Side-chain replacements in a minibinder for a CarD family regulator

The target is a CarD family transcriptional regulator from Clostridium.

Target sequence: MFKVDDYIIYGGSGVCKIVDICPSPLKSGDKEKQYYKLKQIYEGKSIIYTPIDNHKIMMRKVISEQETNELIDHINIIESTFFDDNRSREEECKAAIHTHDCKELMKVCRGLHLIKEKQLEDGKKLSSMDNRYLKAAKELLLGEFSISLNKSKEQVEQLIIDRAKYNHN

Starting binder sequence: EFFLEDFSDFVTVEVKSDDEEITAEEYVGDGIYAVKLKNKNTGRRVIIVSDSNDEELLKEAIELFRQ

A model of the two together, with the target as the first chain:
């Protein structure tokens, strides 16, 4: 399915590189069962061993450069409707992040950023809860885009800002 | 601090560790078992996911981690 040197998204661990396909690393493990050995690229930089036939934790390839550029080009028209009440907004953000879909992550980032700007105009700060979801969604999104565009997270963030200014109408 | 390990199907259980250099967390749920290990001194981290609940899973994961 995936090959060594592929970059994938592995659930909440974010972008990982497949560094090996190997038998179970455990003494008692079934040595005929194959595992991916993953290297988490960012947060924690963990080594992860997971069965290749694991369907409980989402695994997908990092999106293409073309798909990435299309998402960035359309950032200003992404619908970012969040509930006004804190309880519903938390559940909506949590659900969106758990899809592990780039468009859903962009909706979270844009939606919470707009709320942050509106609250700043009123002399308020984003809630601790909203800020955690914004940070989490942003790290996952920039992490994947850094791989798909072969750029640093900082370069990707600046690219998104520049594209938002150009397309702002 | 981040929500990266917040899986709705996983329940974090308290993991007893006698090793002062290693922290261990065990996640159990929905036919998935996972052990997360961290060396407190080096920051090295390993996660082992298994589709079987072996009573020696944590012990074997710690032994592997030390190698």
């Amino acid at each position: 399915m995936f090959k060594v040197d592929d970059y994938i998204i592995y659930g909440g661990s974010g972008v990982c590189k497949i560094v090996d396909i190997c038998p179970s690393p455990l003494k008692s493990g079934d040595k005929e069962k194959q595992y991916y050995k993953l290297k988490q690229i960012y947060e924690g930089k963990s080594i992860i061993y997971t069965p290749i036939d694991n369907h409980k934790i989402m695994m997908r390839k990092v999106i293409s450069e073309q798909e990435t550029n299309e998402l960035i080009d359309h950032i200003n028209i992404i619908e970012s409707t969040f509930f006004d009440d804190n309880r519903s907004r938390e559940e909506e953000c949590k659900a969106a992040i758990h899809t592990h879909d780039c468009k859903e992550l962009m909706k979270v980032c844009r939606g919470l950023h707009l709320i942050k700007e509106k609250q700043l105009e009123d002399g308020k700060k984003l809630s601790s809860m909203d800020n955690r979801y914004l940070k989490a969604a942003k790290e996952l999104l920039l992490g994947e885009f850094s791989i798909s565009l072969n750029k640093s997270k900082e370069q990707v963030e600046q690219l998104i800002i520049d594209r938002a200014k150009y397309n702002h109408n | 601090e981040f929500f990266l390990e917040d899986f709705s199907d996983f329940v974090t259980v308290e993991v007893k560790s006698d090793d002062e250099e290693i922290t261990a967390e065990e996640y159990v749920g929905d036919g998935i078992y996972a052990v997360k290990l961290k060396n407190k001194n080096t920051g090295r981290r390993v996660i082992i996911v298994s589709d079987s609940n072996d009573e020696e899973l944590l012990k074997e994961a710690i032994e592997l981690f030390r190698q």

All structures and binding effects described here are predicted by computation, and none is a laboratory measurement.

Trial 1 evaluates F2L/F3I/R45Q/V46E in the starting binder, which serves as the first template, and the predicted effect is neutral. In the binder's third strand, Gln45 keeps the backbone hydrogen bond that Arg45 makes with target Ile47, while position 46 trades packing on target Tyr49 for packing on target Ile47. Leu2 and Ile3, in the N-terminal loop, only graze the target. Backbone pairing needs no particular side chain, which may explain the tolerance. The template stays.

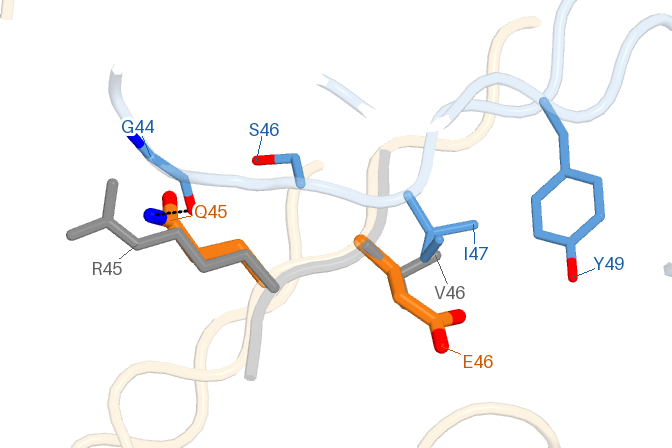
R45Q and V46E beside target Gly44, Ser46, Ile47 and Tyr49, with old side chains in gray, new ones in orange and target residues in blue. Each close-up shows one of several predicted models, with close polar atoms joined by dashes; the text follows the consensus of the predictions, so the two can differ.

Trial 2 makes E1S/S50R/D51E/E60R, and the predicted consequence is a large loss. No reliable bound arrangement emerges. In the template, Glu60 on the binder's helix hydrogen bonds to the backbone of target Lys27 and Ser28, and Asp51 forms a salt bridge with target Lys33. Arginine cannot accept hydrogen bonds as a carboxylate does, so E60R is a plausible cause, though it is not isolated.

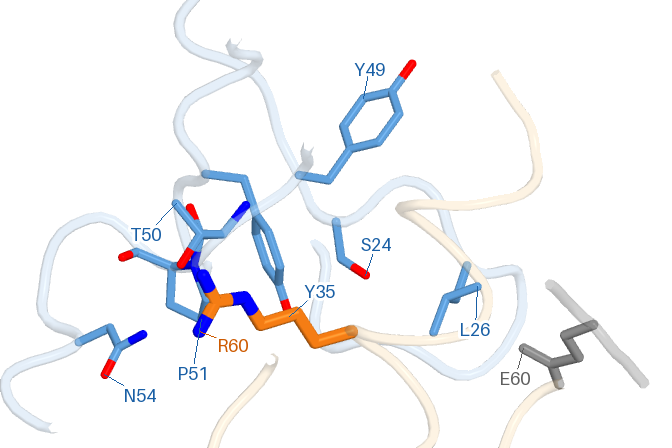
E60R, with the variant laid onto the template's pose, and target residues including Leu26, Tyr35 and Tyr49.

In trial 3, F3W/E63H seems to hurt predicted binding. Neither binder position, one in the N-terminal loop and one in the helix, holds a steady target contact before or after. The binder docks differently, but the local contacts do not explain why.

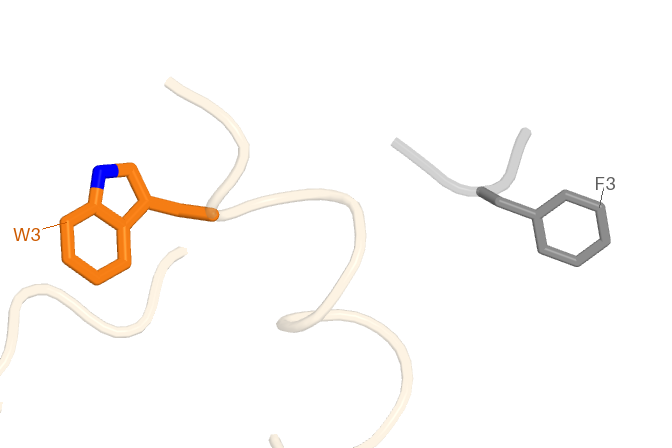
F3W, with the old binder laid onto the new pose and no target residue close enough to draw.

For trial 4, the model estimates that F7W/I47E/E60Q/L64A leaves binding about the same. Binder Glu47 keeps the backbone bonds to target Ile47 and Tyr49, and Gln60 still bonds to target Ser28. Ala64 gives up most of the leucine's packing on target Pro25, while Trp7 reaches target Ile57. These gains and losses may cancel, and the template is unchanged.

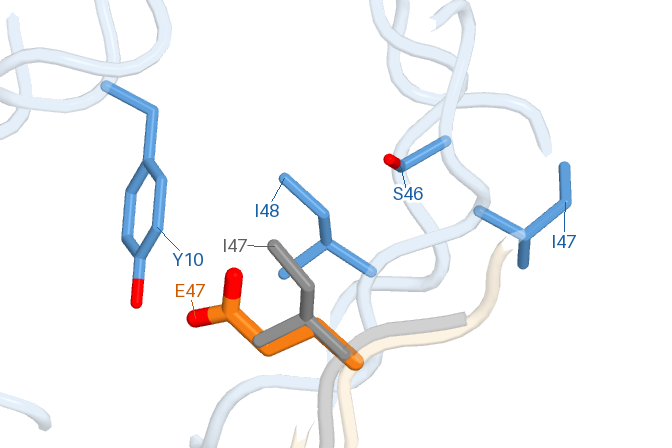
I47E beside target Tyr10, Ser46, Ile47 and Ile48.

The D6E/F10M/R45L/I47V variant of trial 5 looks, by prediction, like a much worse binder than the template. The model cannot place it with confidence. Binder positions 6 and 10 had no steady contacts to lose, whereas Arg45 and Ile47 both pair with the target's strand. A disturbance there is possible, but there are no new contacts to show it.

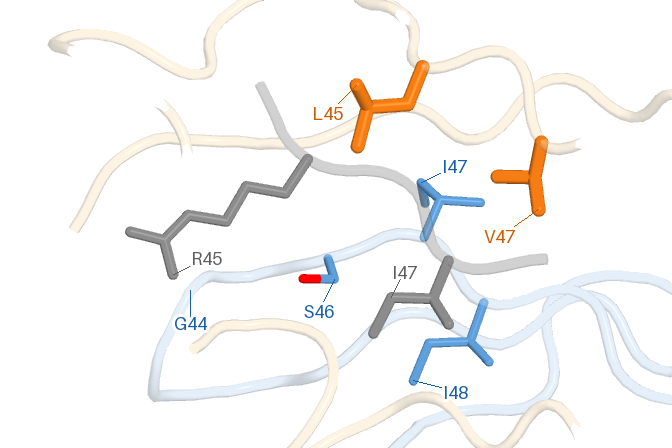
I47V and R45L, with the variant laid onto the template's pose, near target Gly44, Ser46, Ile47 and Ile48.

Trial 6 evaluates E1D/A61L, and the prediction is strongly unfavorable. The binder's first residue exchanges a light touch on target Arg132 and Lys135 for one on target Gly12. In the helix, Leu61 packs on target Leu26, which Ala61 only brushed. Extra bulk might strain the helix's fit, but the contacts themselves do not account for the loss.

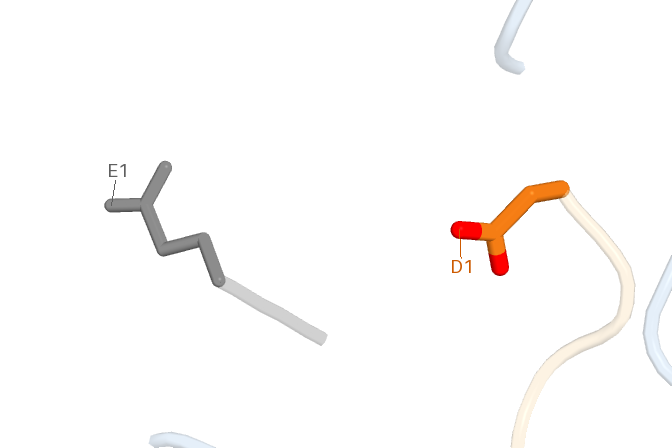
E1D, with the old binder laid onto the new pose and no target residue within drawing range.

Trial 7 makes I47T/I48V, and the predicted consequence is a gain. Both new side chains are smaller but still β-branched, a shape that suits a strand. Binder Thr47 keeps its backbone bonds and its packing on target Ile48, though not on target Ser46, and Val48 still rests on target Leu26. Binder Arg45 adds a backbone bond to target Lys45 and a salt bridge to target Glu43, and Leu64 reaches target Tyr49. Less bulk may let the strands pair more fully. Both replacements enter the template.

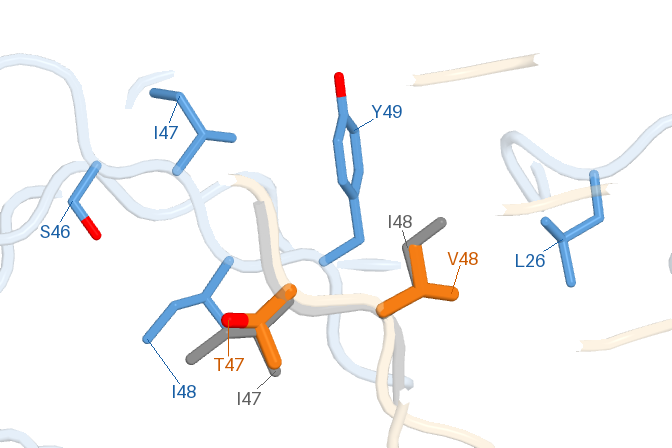
I47T and I48V among target Leu26, Ser46, Ile47, Ile48 and Tyr49.

In trial 8, F7Y/R44E/R45L/E60N appears to weaken predicted binding. Binder Glu44 packs on target Lys45, and Leu45 keeps the strand pairing but cannot form the salt bridge with target Glu43. Tyr7 leaves target Ile57, which binder Phe3 now meets. Asn60 retains a bond to target Ser28 but loses those to the backbone of that loop. The loosened hold on the loop may contribute.

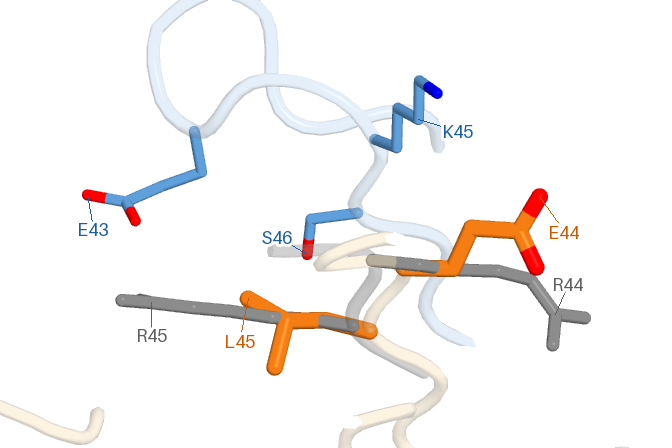
R45L and R44E near target Glu43, Lys45 and Ser46.

For trial 9, the model estimates that F2K/K36R/S52G/E60D does not appreciably change binding. Binder Asp60, though shorter than glutamate, still packs along target Leu26 to Ser28 and bonds to the serine's side chain and backbone. Lys2 loses the phenylalanine's packing on target Ile97 and Ala136, but binder Leu4 takes it over. Positions 36 and 52 make no steady contact. The salt bridges to target Glu43 and Lys33 disappear, suggesting that neither is essential. The template stays.

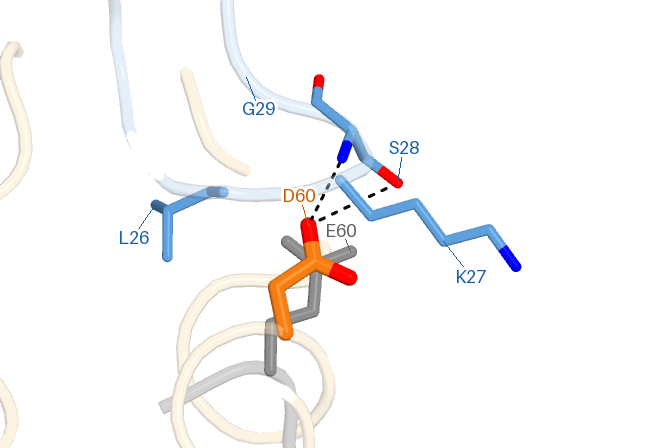
E60D against target Leu26, Lys27, Ser28 and Gly29.

The D30Y/V49Y/D54Q/E63Y variant of trial 10 is predicted to be a worse binder than the template. The tyrosine at binder position 49 keeps the strand pairing and spreads over target Tyr10, Ile48, Thr50 and Ile57, but leaves target Pro51. Binder Tyr30 loses a hydrogen bond to target Lys56, Tyr63 loses a salt bridge to target Lys27, and Gln54 only skims the target. The added aromatic packing may not repay these polar losses.

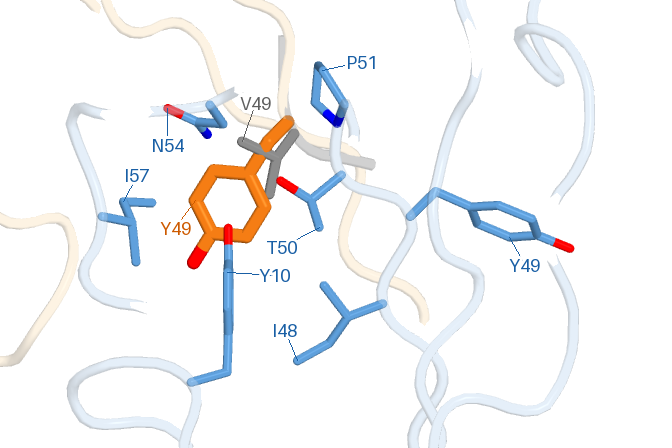
V49Y among target residues including Tyr10, Ile48, Thr50, Pro51 and Ile57.

Trial 11 evaluates F2G/F3L/E5D/E60T, and the prediction is unfavorable. Binder Gly2 and Asp5 lose their predecessors' packing, although Leu3 finds target Arg132 and Tyr133. Thr60 packs on target Pro25 and Leu26 but makes none of the glutamate's hydrogen bonds, perhaps because it is too short. The binder shifts and its Val48 leaves target Leu26, consistent with a poorer grip on that loop.

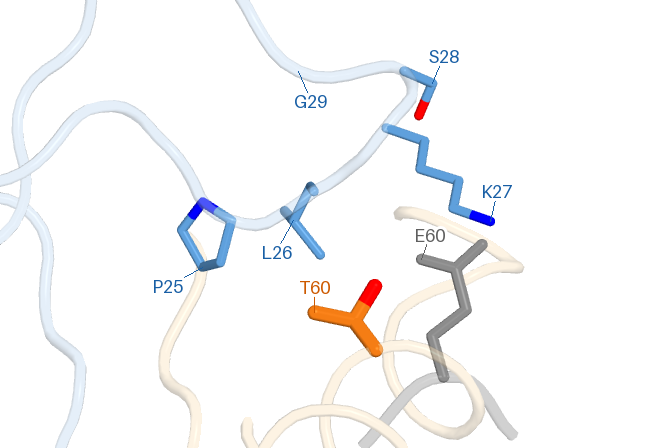
E60T beside the target loop from Pro25 to Gly29.

Trial 12 makes D6A/K16V/V46L/E60D, and the predicted consequence is no real difference. Binder Leu46 covers target Ile47 as well as Tyr49, Ala6 gives up contact with target Ile57, and position 16 remains off the interface. Asp60 again holds target Ser28. The template is retained.

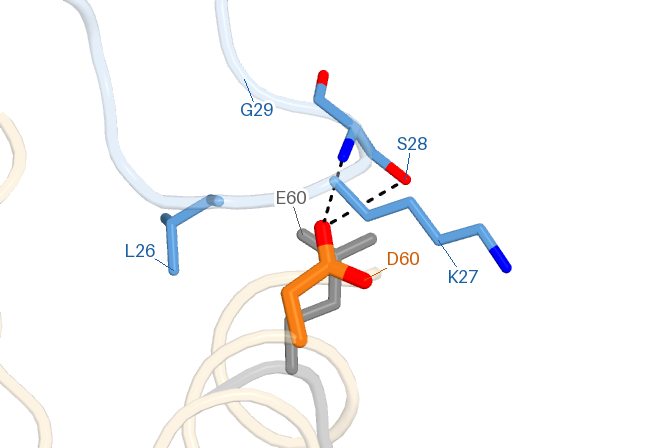
E60D with target Leu26, Lys27, Ser28 and Gly29.

In trial 13, V46L/E60D seems not to matter for predicted binding. Both residues make the same contacts as in trial 12, and binder Glu56 and Leu57 gain packing on target Ser28 and Leu26. The comparison suggests that D6A/K16V had little net effect, and that a wider contact surface need not bring a benefit. The template again stays.

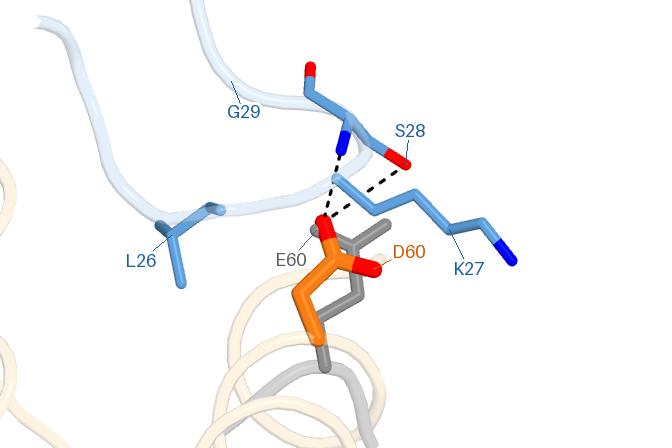
E60D next to the target loop from Leu26 to Gly29.

For trial 14, the model estimates that F3I/D6L/V46L/E60D leaves binding much as it was. Binder Leu46 and Asp60 repeat their contacts. Ile3 now packs on target Arg132 and Ala136, while Leu6 only brushes target Gly12 and Ile57. The binder's N-terminal loop apparently has several comparable ways to lie on the target, and nothing is carried forward.

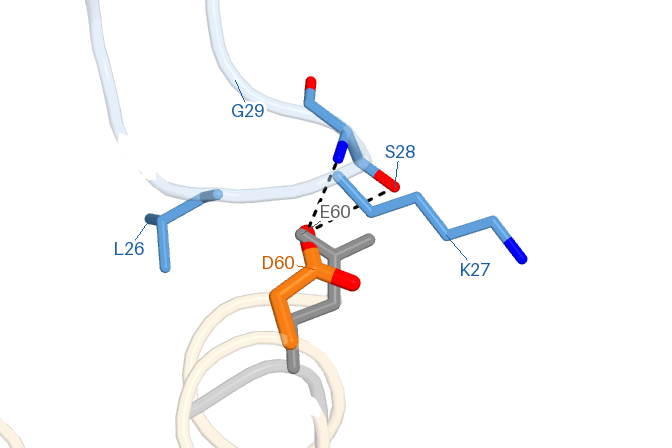
E60D alongside target Leu26, Lys27, Ser28 and Gly29.

The E25V/R44K/D54T/E60D variant of trial 15 is predicted to be a better binder than the template. Binder Val25 and Thr54 make no steady contact, Lys44 grazes target Lys45 as the arginine did, and Asp60 behaves as before. The new contacts lie elsewhere: binder Phe2 packs on target Glu139, Phe7 packs on target Ala136, and Asp9 bonds to target His98. Some contacts with target Lys56 and Glu43 are lost. Since earlier variants with E60D were neutral, the other replacements probably contribute, perhaps indirectly. All four enter the template.

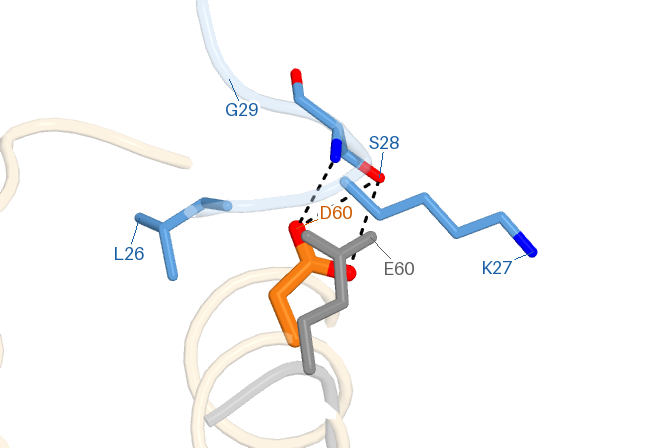
E60D and target residues Leu26 through Gly29.

Trial 16 evaluates F3I/V28H, and the prediction is unfavorable. In the binder's first strand, His28 packs on target Lys56 and Ile57, as valine did. Ile3 gains target Ala136, but binder Phe2 loses Ala136 and Glu139, and Asp9 loses a hydrogen bond to target His100. The N-terminal loop may be less well seated.

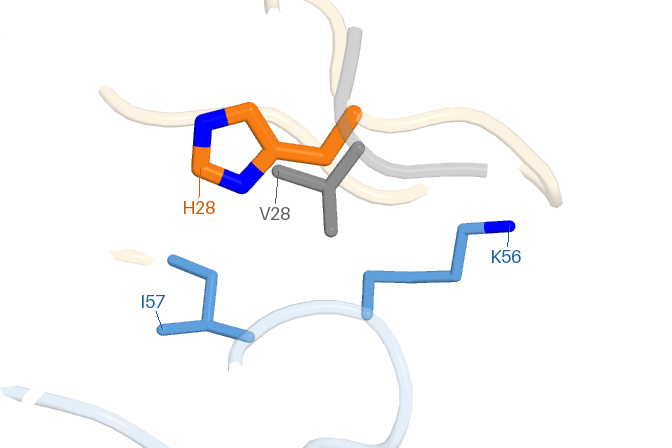
V28H against target Lys56 and Ile57.

Trial 17 makes S17A/V28H, and the predicted consequence is a large loss. Binder position 17 has no steady contact, and His28 now merely brushes target Ile57. Binder Ile32 regains target Lys56, but Phe10 leaves target Ile57, and the contacts with target Glu139 and His100 again disappear. The shared V28H is a reasonable suspect, since a polar ring may suit this patch less well than valine, but it is never tested alone.

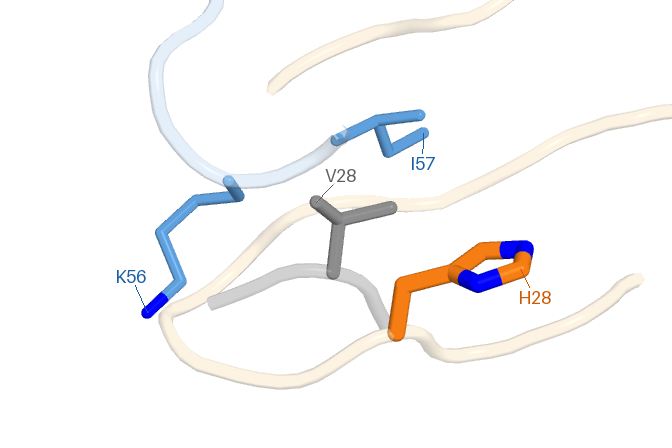
V28H near target Lys56 and Ile57.

In trial 18, F2V/D51E/E56Q/A61S appears to hurt predicted binding severely. Binder Val2 keeps target Ala136 but lacks the phenylalanine's reach to Lys135 and Glu139. Glu51 gains a salt bridge with target Lys33, Gln56 gains a hydrogen bond to target Ser28, and Ser61 grazes target Leu26 as alanine did. Binder Val49 loses a hydrogen bond to target Tyr35. The new polar contacts evidently do not compensate, though no single cause can be assigned.

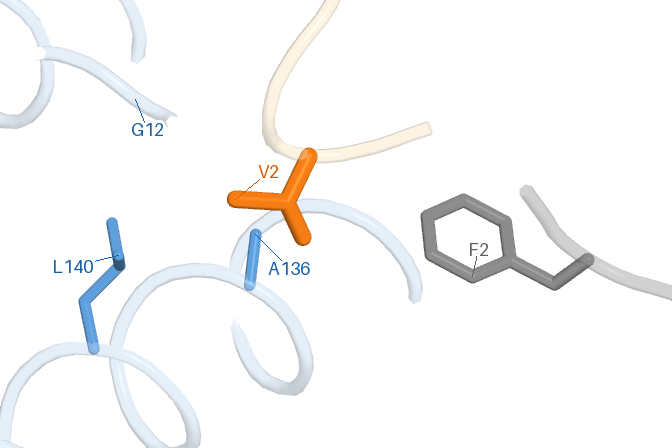
F2V, with the old binder laid onto the new pose, near target Gly12, Ala136 and Leu140.

The best design is the template from trial 15, carrying E25V/R44K/I47T/I48V/D54T/E60D. It is predicted to bind far better than the starting design, and its interface is modelled with confidence.

Final binder sequence: EFFLEDFSDFVTVEVKSDDEEITAVEYVGDGIYAVKLKNKNTGKRVTVVSDSNTEELLKDAIELFRQ

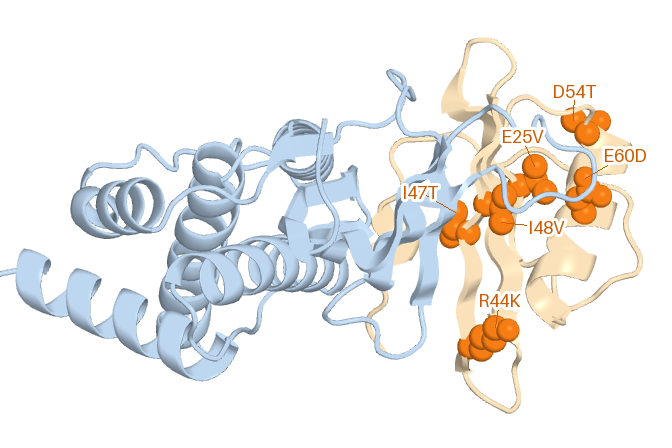
The whole final complex, with the target in pale blue, the binder in pale orange and side chains that differ from the start as orange spheres.

The predictions favor a binder that pairs its strand, through residues 45, 47 and 49, with target Lys45, Ile47 and Tyr49. Compact β-branched side chains suit this strand, with Thr47 and Val48 preferred together over two isoleucines. Valine or leucine serves at 46, and valine at 49. On the binder's helix, Leu57 and Leu64 cover target Leu26, Pro25 and Tyr49. Position 60 appears to need a hydrogen bond acceptor that engages both the side chain and backbone of target Ser28, as aspartate, glutamate and glutamine do.

In the favored design, binder Phe2, Leu4 and Phe7 lie on the target helix from Arg132 to Leu140, supported by Asp6 at target Arg132 and Asp9 at target His98 and His100. This loop varies among comparable designs, so its details are less certain. Binder Val28, Phe10 and Asp30 supply nonpolar packing and a salt bridge around target Lys56 and Ile57.

The predictions disfavor variants with arginine, asparagine or threonine at binder position 60, histidine at 28, leucine at 45, tyrosine at 49, glutamate at 51, or leucine or serine at 61. Each was tried only alongside other replacements, so these are cautions rather than individual verdicts.